Q: What surface of the target does the binder cover?

A: The target is an HMA domain-containing protein from Bacteroidota, and the binder, a 73-residue helical miniprotein, covers a patch of its helices and adjoining loops. All structures and binding outcomes here are computed predictions, and none comes from an assay.

Q: Here is the target sequence: MLVLITVGSLVTRAQDFKTAQLQATGLTCAMCSNAINKALLELPYVESVKSEIRTSSFAIVFKSGQDVNIDGIRKAVEDAGFSVGSLKLTGRFNAVKLGDDAHVMIGKEAFHFLDVKNQVLEGEQTITVLDKGFITAKQFKKITNGHKMACVVSGKAASCCAGQGITAEARVYHVTI

And here is the starting binder: SFREELEEIAMRLYEEYEELLPEELREDFREYFESNRPVFVDEDRYDDEEDARETMKKKMENFLRFAEREARQ

Modelled complex:
Amino acid sequence: MLVLITVGSLVTRAQDFKTAQLQATGLTCAMCSNAINKALLELPYVESVKSEIRTSSFAIVFKSGQDVNIDGIRKAVEDAGFSVGSLKLTGRFNAVKLGDDAHVMIGKEAFHFLDVKNQVLEGEQTITVLDKGFITAKQFKKITNGHKMACVVSGKAASCCAGQGITAEARVYHVTI
Amino acid sequence: SFREELEEIAMRLYEEYEELLPEELREDFREYFESNRPVFVDEDRYDDEEDARETMKKKMENFLRFAEREARQ
Repeated sequence: MLVLITVGSLVTRAQDFKTAQLQATGLTCAMCSNAINKALLELPYVESVKSEIRTSSFAIVFKSGQDVNIDGIRKAVEDAGFSVGSLKLTGRFNAVKLGDDAHVMIGKEAFHFLDVKNQVLEGEQTITVLDKGFITAKQFKKITNGHKMACVVSGKAASCCAGQGITAEARVYHVTI
Repeated sequence: SFREELEEIAMRLYEEYEELLPEELREDFREYFESNRPVFVDEDRYDDEEDARETMKKKMENFLRFAEREARQ
């Protein structure tokens, strides 16, 4: 009996994020850098972290085969007493089609690509998280001024996400390339 | 201005926590505060004074918990 394999293939596109580059705001001290480094290493999907004090940045390597909790990264930094200034994720994409509405499911999470052309993402790509708490407040205000959809403000699915197979109130990460 | 209110809130919270700290943590906390000062006083991060006070307090307390753990080893 042929099970329609296409259904299984369309539902289960695992995340394949390999690394991230995180920049924290307000870092100029060694204890500050150490606090964030240790907080990130406590995340169950993080393999290693290399920090650079002079640039307030952290190169994160993720454990193979584990889903990355993107909000978990922000929470770890905030729970250490700091704030994220930028987060870039590098992963391998397998024929992810960015159509007119640029909403896609990758693994179990929804992504909304902003300011991108229609394209197919293949191979290793780096995306930048634009949600509140992942960029400076000034940058976020600029994003919400340029994109008036409710999901951009809330980070949750709204009418703008309708027809994409995305459940209402589901977390939607806003990203760009 | 709201910026001036944020600076007053941040400084008052900093002084309240510093006063209660053991000597060996005060320099680390001072460096933390000065490093994070631009974030604490960013008007665009908060809805109002109460939101700012609560947010700053949580961040300072979180850092201090980490710093105390490091000191105890």

Each variant mutates the running best and is compared with it. What does p.Glu31Asp + p.Ser35Arg do in the binder's second helix?

A: It is predicted to impair binding severely. Originally, Glu31 rests against target Cys29 and Ser35 hydrogen-bonds to target Thr28. The variant cannot be placed reliably on the target, so there are no new contacts to show whether the shorter acid or the bulky arginine is responsible.

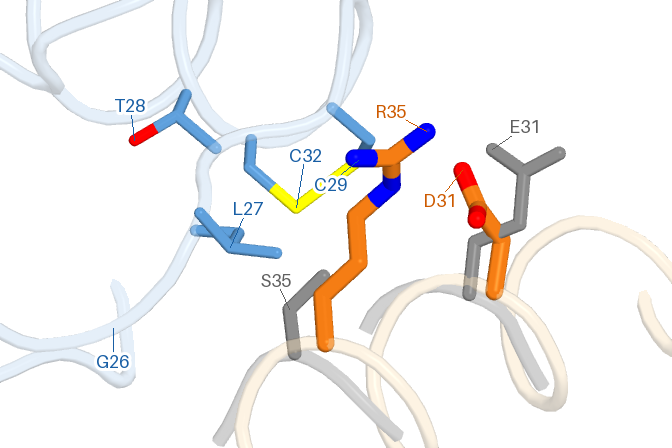
The mutations p.Glu31Asp + p.Ser35Arg, with old side chains gray, new ones orange, and target residues including Thr28 and Cys29 blue. In every panel, a dashed line is a polar contact in that particular model; the text counts only contacts that most of the models share.

Q: What about p.Ser35Val + p.Lys59Thr?

A: That is a predicted loss. Valine has no hydroxyl, and trades the hydrogen bond to target Thr28 for packing against target Leu27 and Cys29. In the third helix, Thr59 still meets target Gly81 but lacks lysine's hydrogen bonds to the target's Phe82 backbone and Ser83. Either mutation could carry the cost.

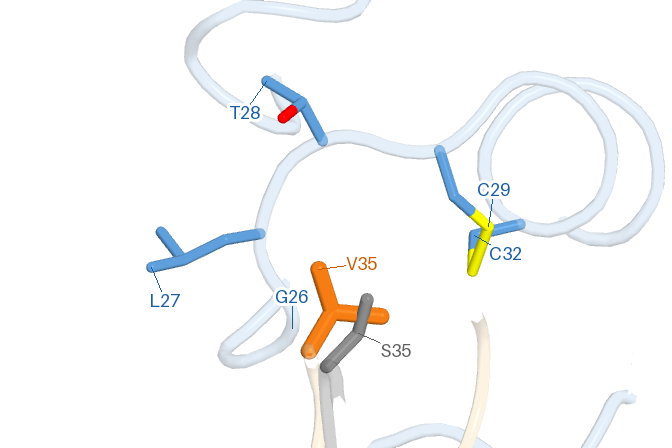
The mutation p.Ser35Val beside target Leu27, Thr28 and Cys29.

Q: How does p.Asn36Gln + p.Asp51Glu fare?

A: It brings a large predicted gain and becomes the running best. Gln36, in the second helix, keeps asparagine's contact with target Phe82 and adds a hydrogen bond to the backbone of target Thr25. Its extra methylene plausibly lets the amide reach that loop. Position 51, in the third helix, has no lasting target contact before or after, so Gln36 is the likelier contributor, though the two are not separated.

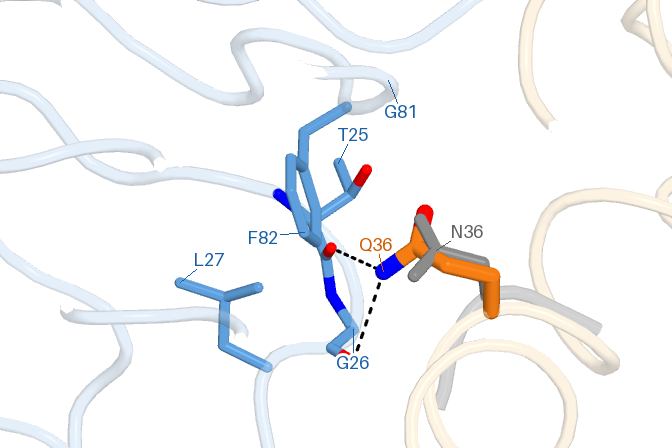
The mutation p.Asn36Gln with target Thr25, Gly26 and Phe82.

Q: And p.Asn62Lys + p.Arg69Asn, in the third helix?

A: Predicted binding is essentially unchanged, so neither is kept. Lys62 stays against target Asp79 but gives up asparagine's hydrogen bond to the backbone of target Glu78. Neither residue at position 69 engages the target steadily.

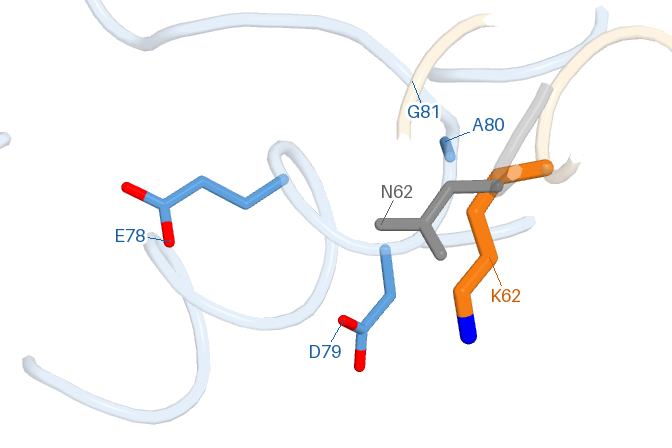
The mutation p.Asn62Lys near target Glu78 and Asp79.

Q: What happens with p.Lys59Asn + p.Ala67Leu, in the same helix?

A: This pair is predicted to improve binding, and both mutations join the running best. Asn59 keeps the contact with target Gly81 while losing a hydrogen bond to the target's Phe82 backbone. Leu67 grazes target Met31, where alanine has no steady contact. Nearby, binder Phe63 gains target Ala35, and binder Phe66 loses target Lys38. The helix may sit more snugly, but neither mutation can be credited alone.

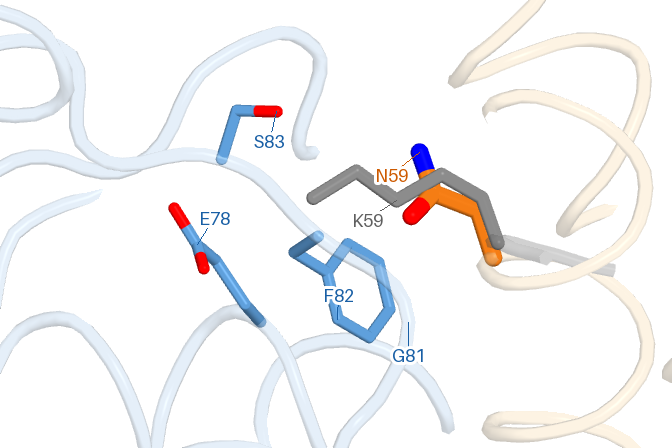
The mutation p.Lys59Asn beside target Gly81, Phe82 and Ser83.

Q: What does p.Tyr32Ser + p.Phe66Leu do?

A: It is expected to hurt badly. In the running best, Tyr32 of the second helix lies against target Cys32, Gly81 and Phe82 and hydrogen-bonds to that glycine's backbone. Phe66 of the third helix covers target Met31, Asn34 and Ala35. With both rings gone, no dependable binding arrangement emerges, probably because the smaller side chains bury too little surface.

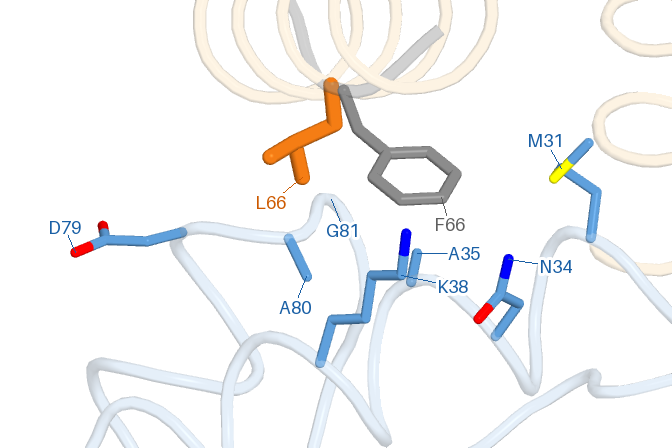
The mutation p.Phe66Leu, overlaid on the earlier design's pose, near target Met31, Asn34 and Ala35.

Q: How about p.Asp42Val + p.Asn62Lys?

A: The prediction is about level, and the running best stands. Loop position 42 makes no steady target contact either way. This time Lys62 keeps the hydrogen bond to the target's Glu78 backbone, touches target Gly81 and forms a salt bridge with target Asp79. Those additions may bring little because pairing charges means stripping water from them.

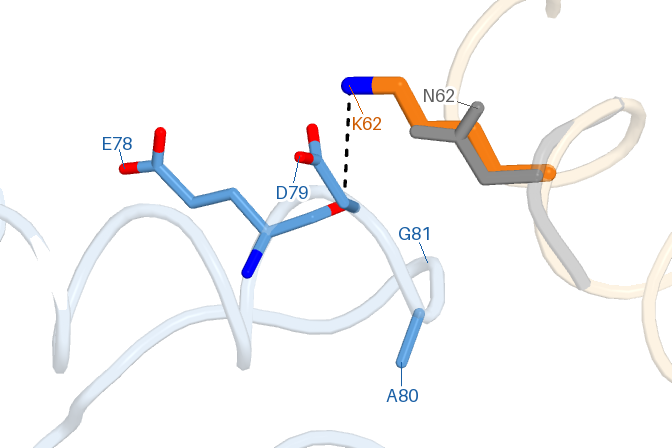
The mutation p.Asn62Lys with target Glu78, Asp79 and Gly81.

Q: And p.Gln36Glu + p.Phe63Leu?

A: A large predicted loss follows. In the running best, Gln36 hydrogen-bonds to the backbone of target Thr25 and Gly26. Glu36 retains only the packing against target Phe82, perhaps because a carboxylate cannot donate hydrogen bonds as an amide can. Leu63 keeps target Met31 and Phe82 but misses target Ala35. Binder Tyr32, Arg45 and Asn59 also lose contacts, suggesting a wider disturbance.

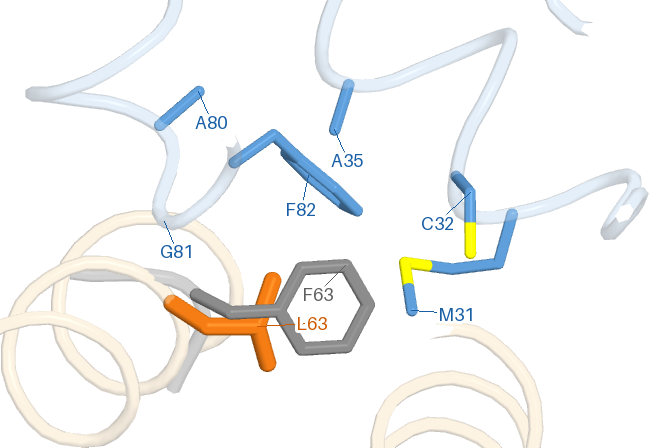
The mutation p.Phe63Leu among target Met31, Ala35 and Phe82.

Q: What about p.Asp42Pro + p.Asp44Met, in the binder's loop?

A: Binding is predicted to be strongly impaired. Asp44 sits against target Ala137 and pairs with target Lys141, whereas neutral Met44 lies against target Thr25. Binder Val39 loses that threonine and binder Arg45 loses its hydrogen bond to target Ser83, although binder Ser35 and Asn59 gain contacts. The missing salt bridge may matter, or Pro42, itself without steady contact, may reshape the loop.

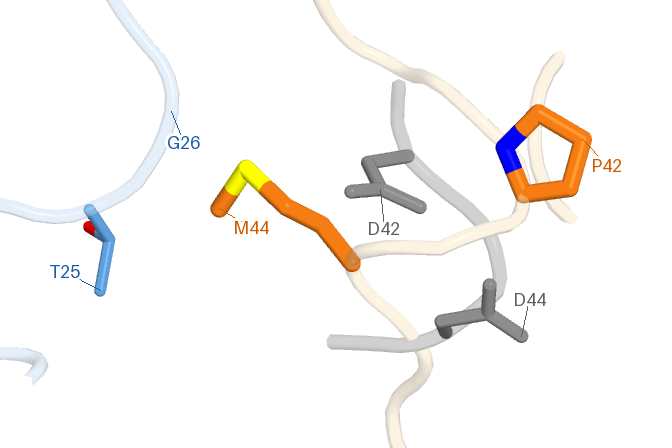
The mutations p.Asp42Pro + p.Asp44Met near target Thr25 and Gly26, with the old binder overlaid on the new pose.

Q: How does p.Arg45Leu + p.Phe63Tyr compare?

A: It makes no real predicted difference and is not adopted. Leu45, in the loop, drops the hydrogen bond to target Ser83 and only brushes target Ala137. Tyr63 loses target Met31 but holds target Ala35 and Phe82, which suggests that another aromatic ring can serve here.

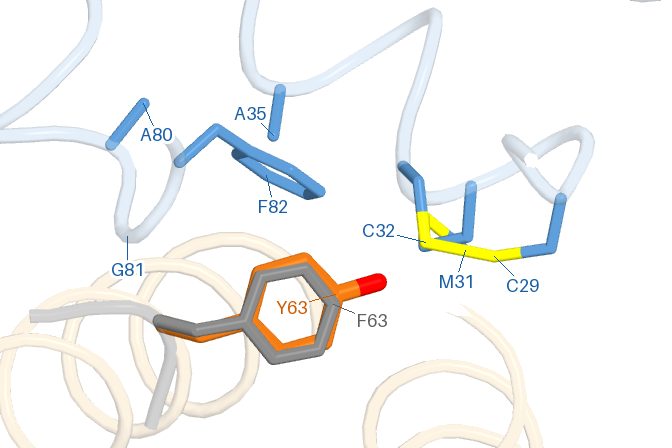
The mutation p.Phe63Tyr with target Met31, Ala35 and Phe82.

Q: What comes of p.Gln36Asp + p.Phe63Leu?

A: It is expected to hurt greatly. The modelled complex is too uncertain to read new contacts from. Aspartate lacks both the reach and the donor group that glutamine offers the target's Thr25 and Gly26 backbone, while leucine removes the ring lying against target Met31, Ala35 and Phe82. Both could contribute.

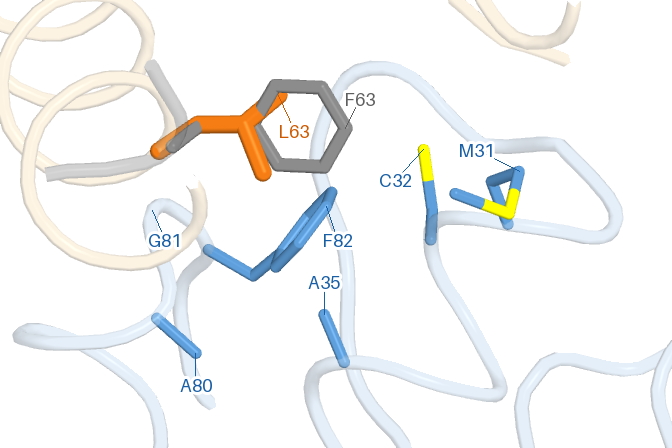
The mutation p.Phe63Leu shown with target Met31, Cys32, Ala35 and Phe82.

Q: And p.Gln36Asn + p.Glu70Arg?

A: This variant is predicted to impair binding. Asn36 still touches target Phe82 but loses the backbone hydrogen bonds, consistent with an amide that falls short. Late in the third helix, Arg70 rests against target Met31 in place of glutamate's salt bridge to target Lys38, so the charge reversal may cost something too.

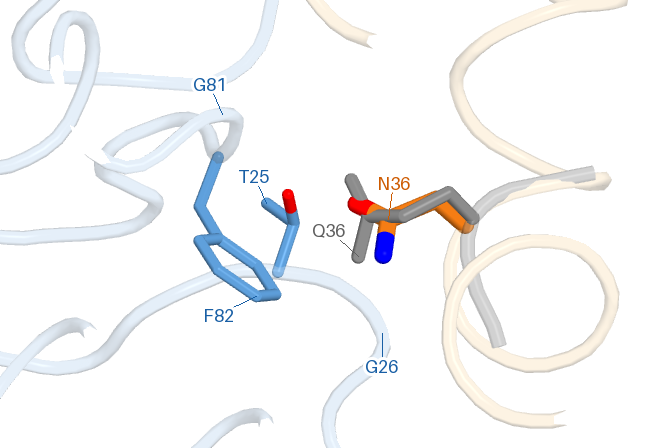
The mutation p.Gln36Asn near target Thr25, Gly26 and Phe82.

Q: What does p.Ser35Arg + p.Phe63Ile do?

A: The result is a predicted loss. Ser35 hydrogen-bonds to the backbone of target Gly26 in the running best. Arg35 instead lies along target Leu27 and Cys29, with a main-chain hydrogen bond to that leucine, and binder Gln36 switches a bond from target Thr25 to Leu27. Ile63 keeps target Met31 and Phe82 but not Ala35, and binder Tyr32 loses target Cys32. A branched side chain may fill this space less well than a ring.

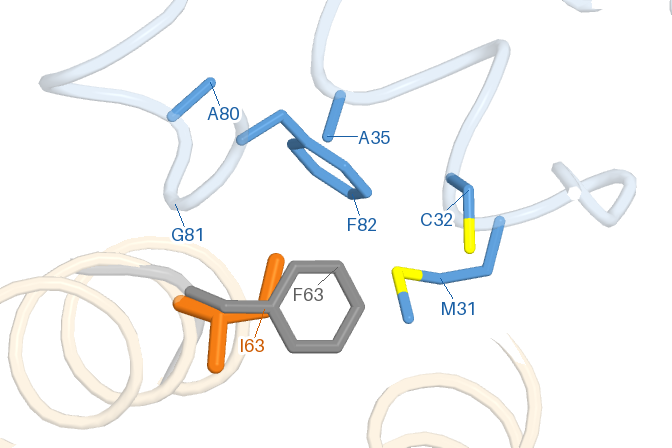
The mutation p.Phe63Ile among target Met31, Ala35 and Phe82.

Q: How about p.Asn62Gln + p.Phe66Met?

A: The predicted loss is large. Gln62 stays against target Asp79 without bonding to the target's Glu78 backbone. Met66 only skims target Ala35 and Ala80, where phenylalanine covers target Met31, Asn34 and Ala35, and binder Tyr32, Asn59 and Phe63 all shed contacts. An earlier Lys62 variant loses the same hydrogen bond without evident cost, so the missing ring is the stronger suspect.

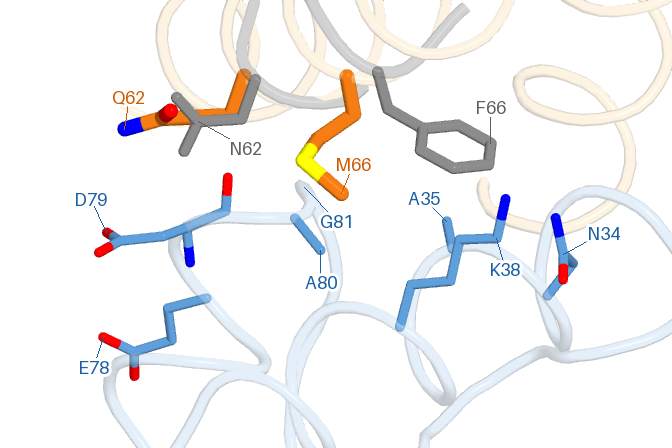
The mutations p.Asn62Gln + p.Phe66Met with target Ala35, Glu78, Asp79 and Ala80.

Q: What happens with p.Asn59His + p.Phe63Glu?

A: It is predicted to impair binding sharply, and no trustworthy placement on the target results. Glu63 would put a charge among the target's nonpolar Met31, Ala35 and Phe82, which is probably costly. The effect of histidine replacing Asn59 beside target Gly81 cannot be separated from that.

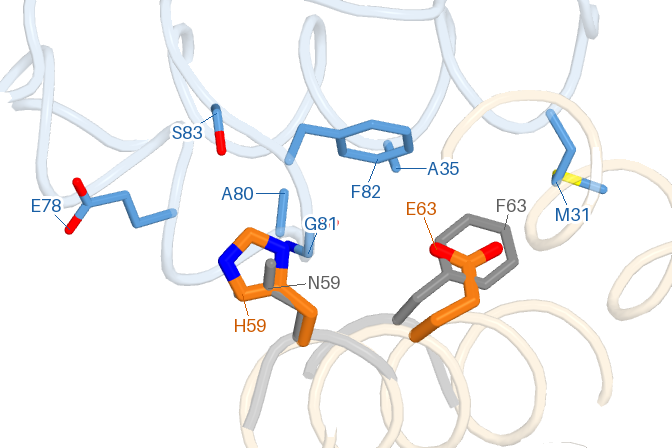
The mutations p.Asn59His + p.Phe63Glu, overlaid on the earlier design's pose, near target Met31, Gly81 and Phe82.

Q: And p.Gln36His + p.Arg45Asn?

A: That pair is expected to hurt. His36 keeps target Phe82 but not the bonds to the target's Thr25 and Gly26 backbone, perhaps because its rigid ring cannot aim a donor as glutamine does. Asn45 loses the bond to target Ser83 and scarcely reaches target Ala137, while binder Leu67 settles against target Met31. Leu45 loses the same bond in a neutral variant, which points toward position 36.

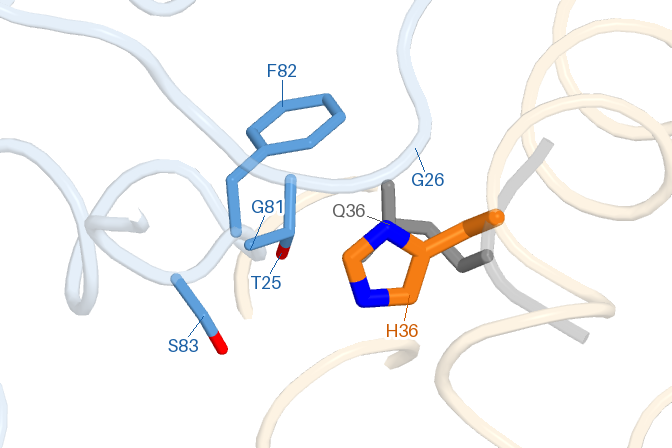
The mutation p.Gln36His beside target Thr25, Gly26 and Phe82.

Q: What about p.Glu31Tyr + p.Phe66Met?

A: It gives a predicted loss. Position 31 stays peripheral, with glutamate grazing target Cys29 and tyrosine grazing target Met31 as well. Met66 holds only target Ala35, and binder Tyr32, Asn59 and Phe63 again lose contacts. This recurring pattern suggests that Phe66 helps seat the wider interface.

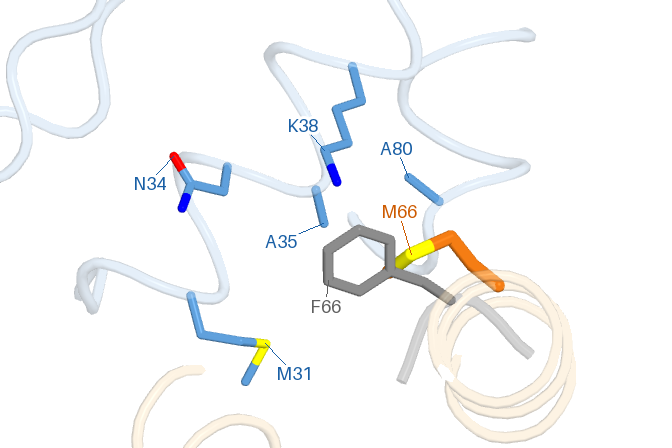
The mutation p.Phe66Met near target Met31, Asn34 and Ala35.

Q: Which design is best overall?

A: It is the one carrying p.Asn36Gln + p.Asp51Glu + p.Lys59Asn + p.Ala67Leu, a large predicted gain over the start, with a confidently modelled interface. Its sequence is: SFREELEEIAMRLYEEYEELLPEELREDFREYFESQRPVFVDEDRYDDEEEARETMKKNMENFLRFLEREARQ

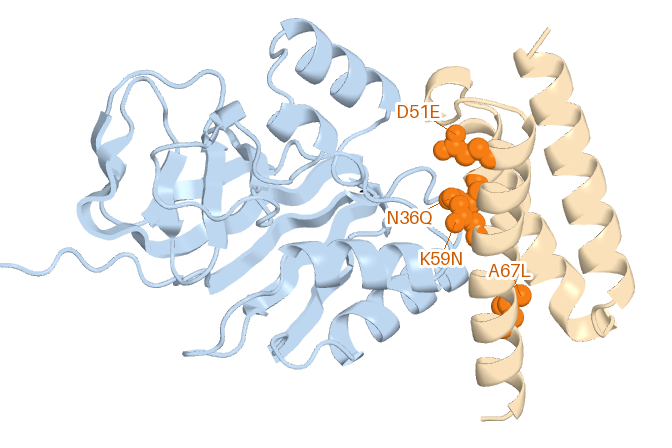
The whole final complex, with the target pale blue, the binder pale orange, and side chains that differ from the start as orange spheres.

Q: So what does this target want from a binder?

A: The predictions favor an aromatic core: binder Tyr32 against target Cys32, Gly81 and Phe82, binder Phe63 against target Met31, Ala35 and Phe82, and binder Phe66 over target Met31, Asn34 and Ala35. Tyrosine also appears acceptable at 63. At binder position 36 they favor glutamine, whose length and amide seem to suit the backbone of target Thr25 and Gly26.

Around that core, they favor keeping the binder's small polar Ser35, its Asn59 together with Leu67, and its acidic Asp44 and Glu70 opposite target Lys141 and Lys38. Binder positions 45 and 62 look more tolerant, at least of leucine and lysine respectively.

They disfavor replacing the core rings with smaller, aliphatic or charged side chains, putting asparagine, histidine or an acid at 36, and removing the acids that face the target's lysines. Because the mutations come in pairs, each single-position preference remains an inference, best supported at binder positions 36, 63 and 66.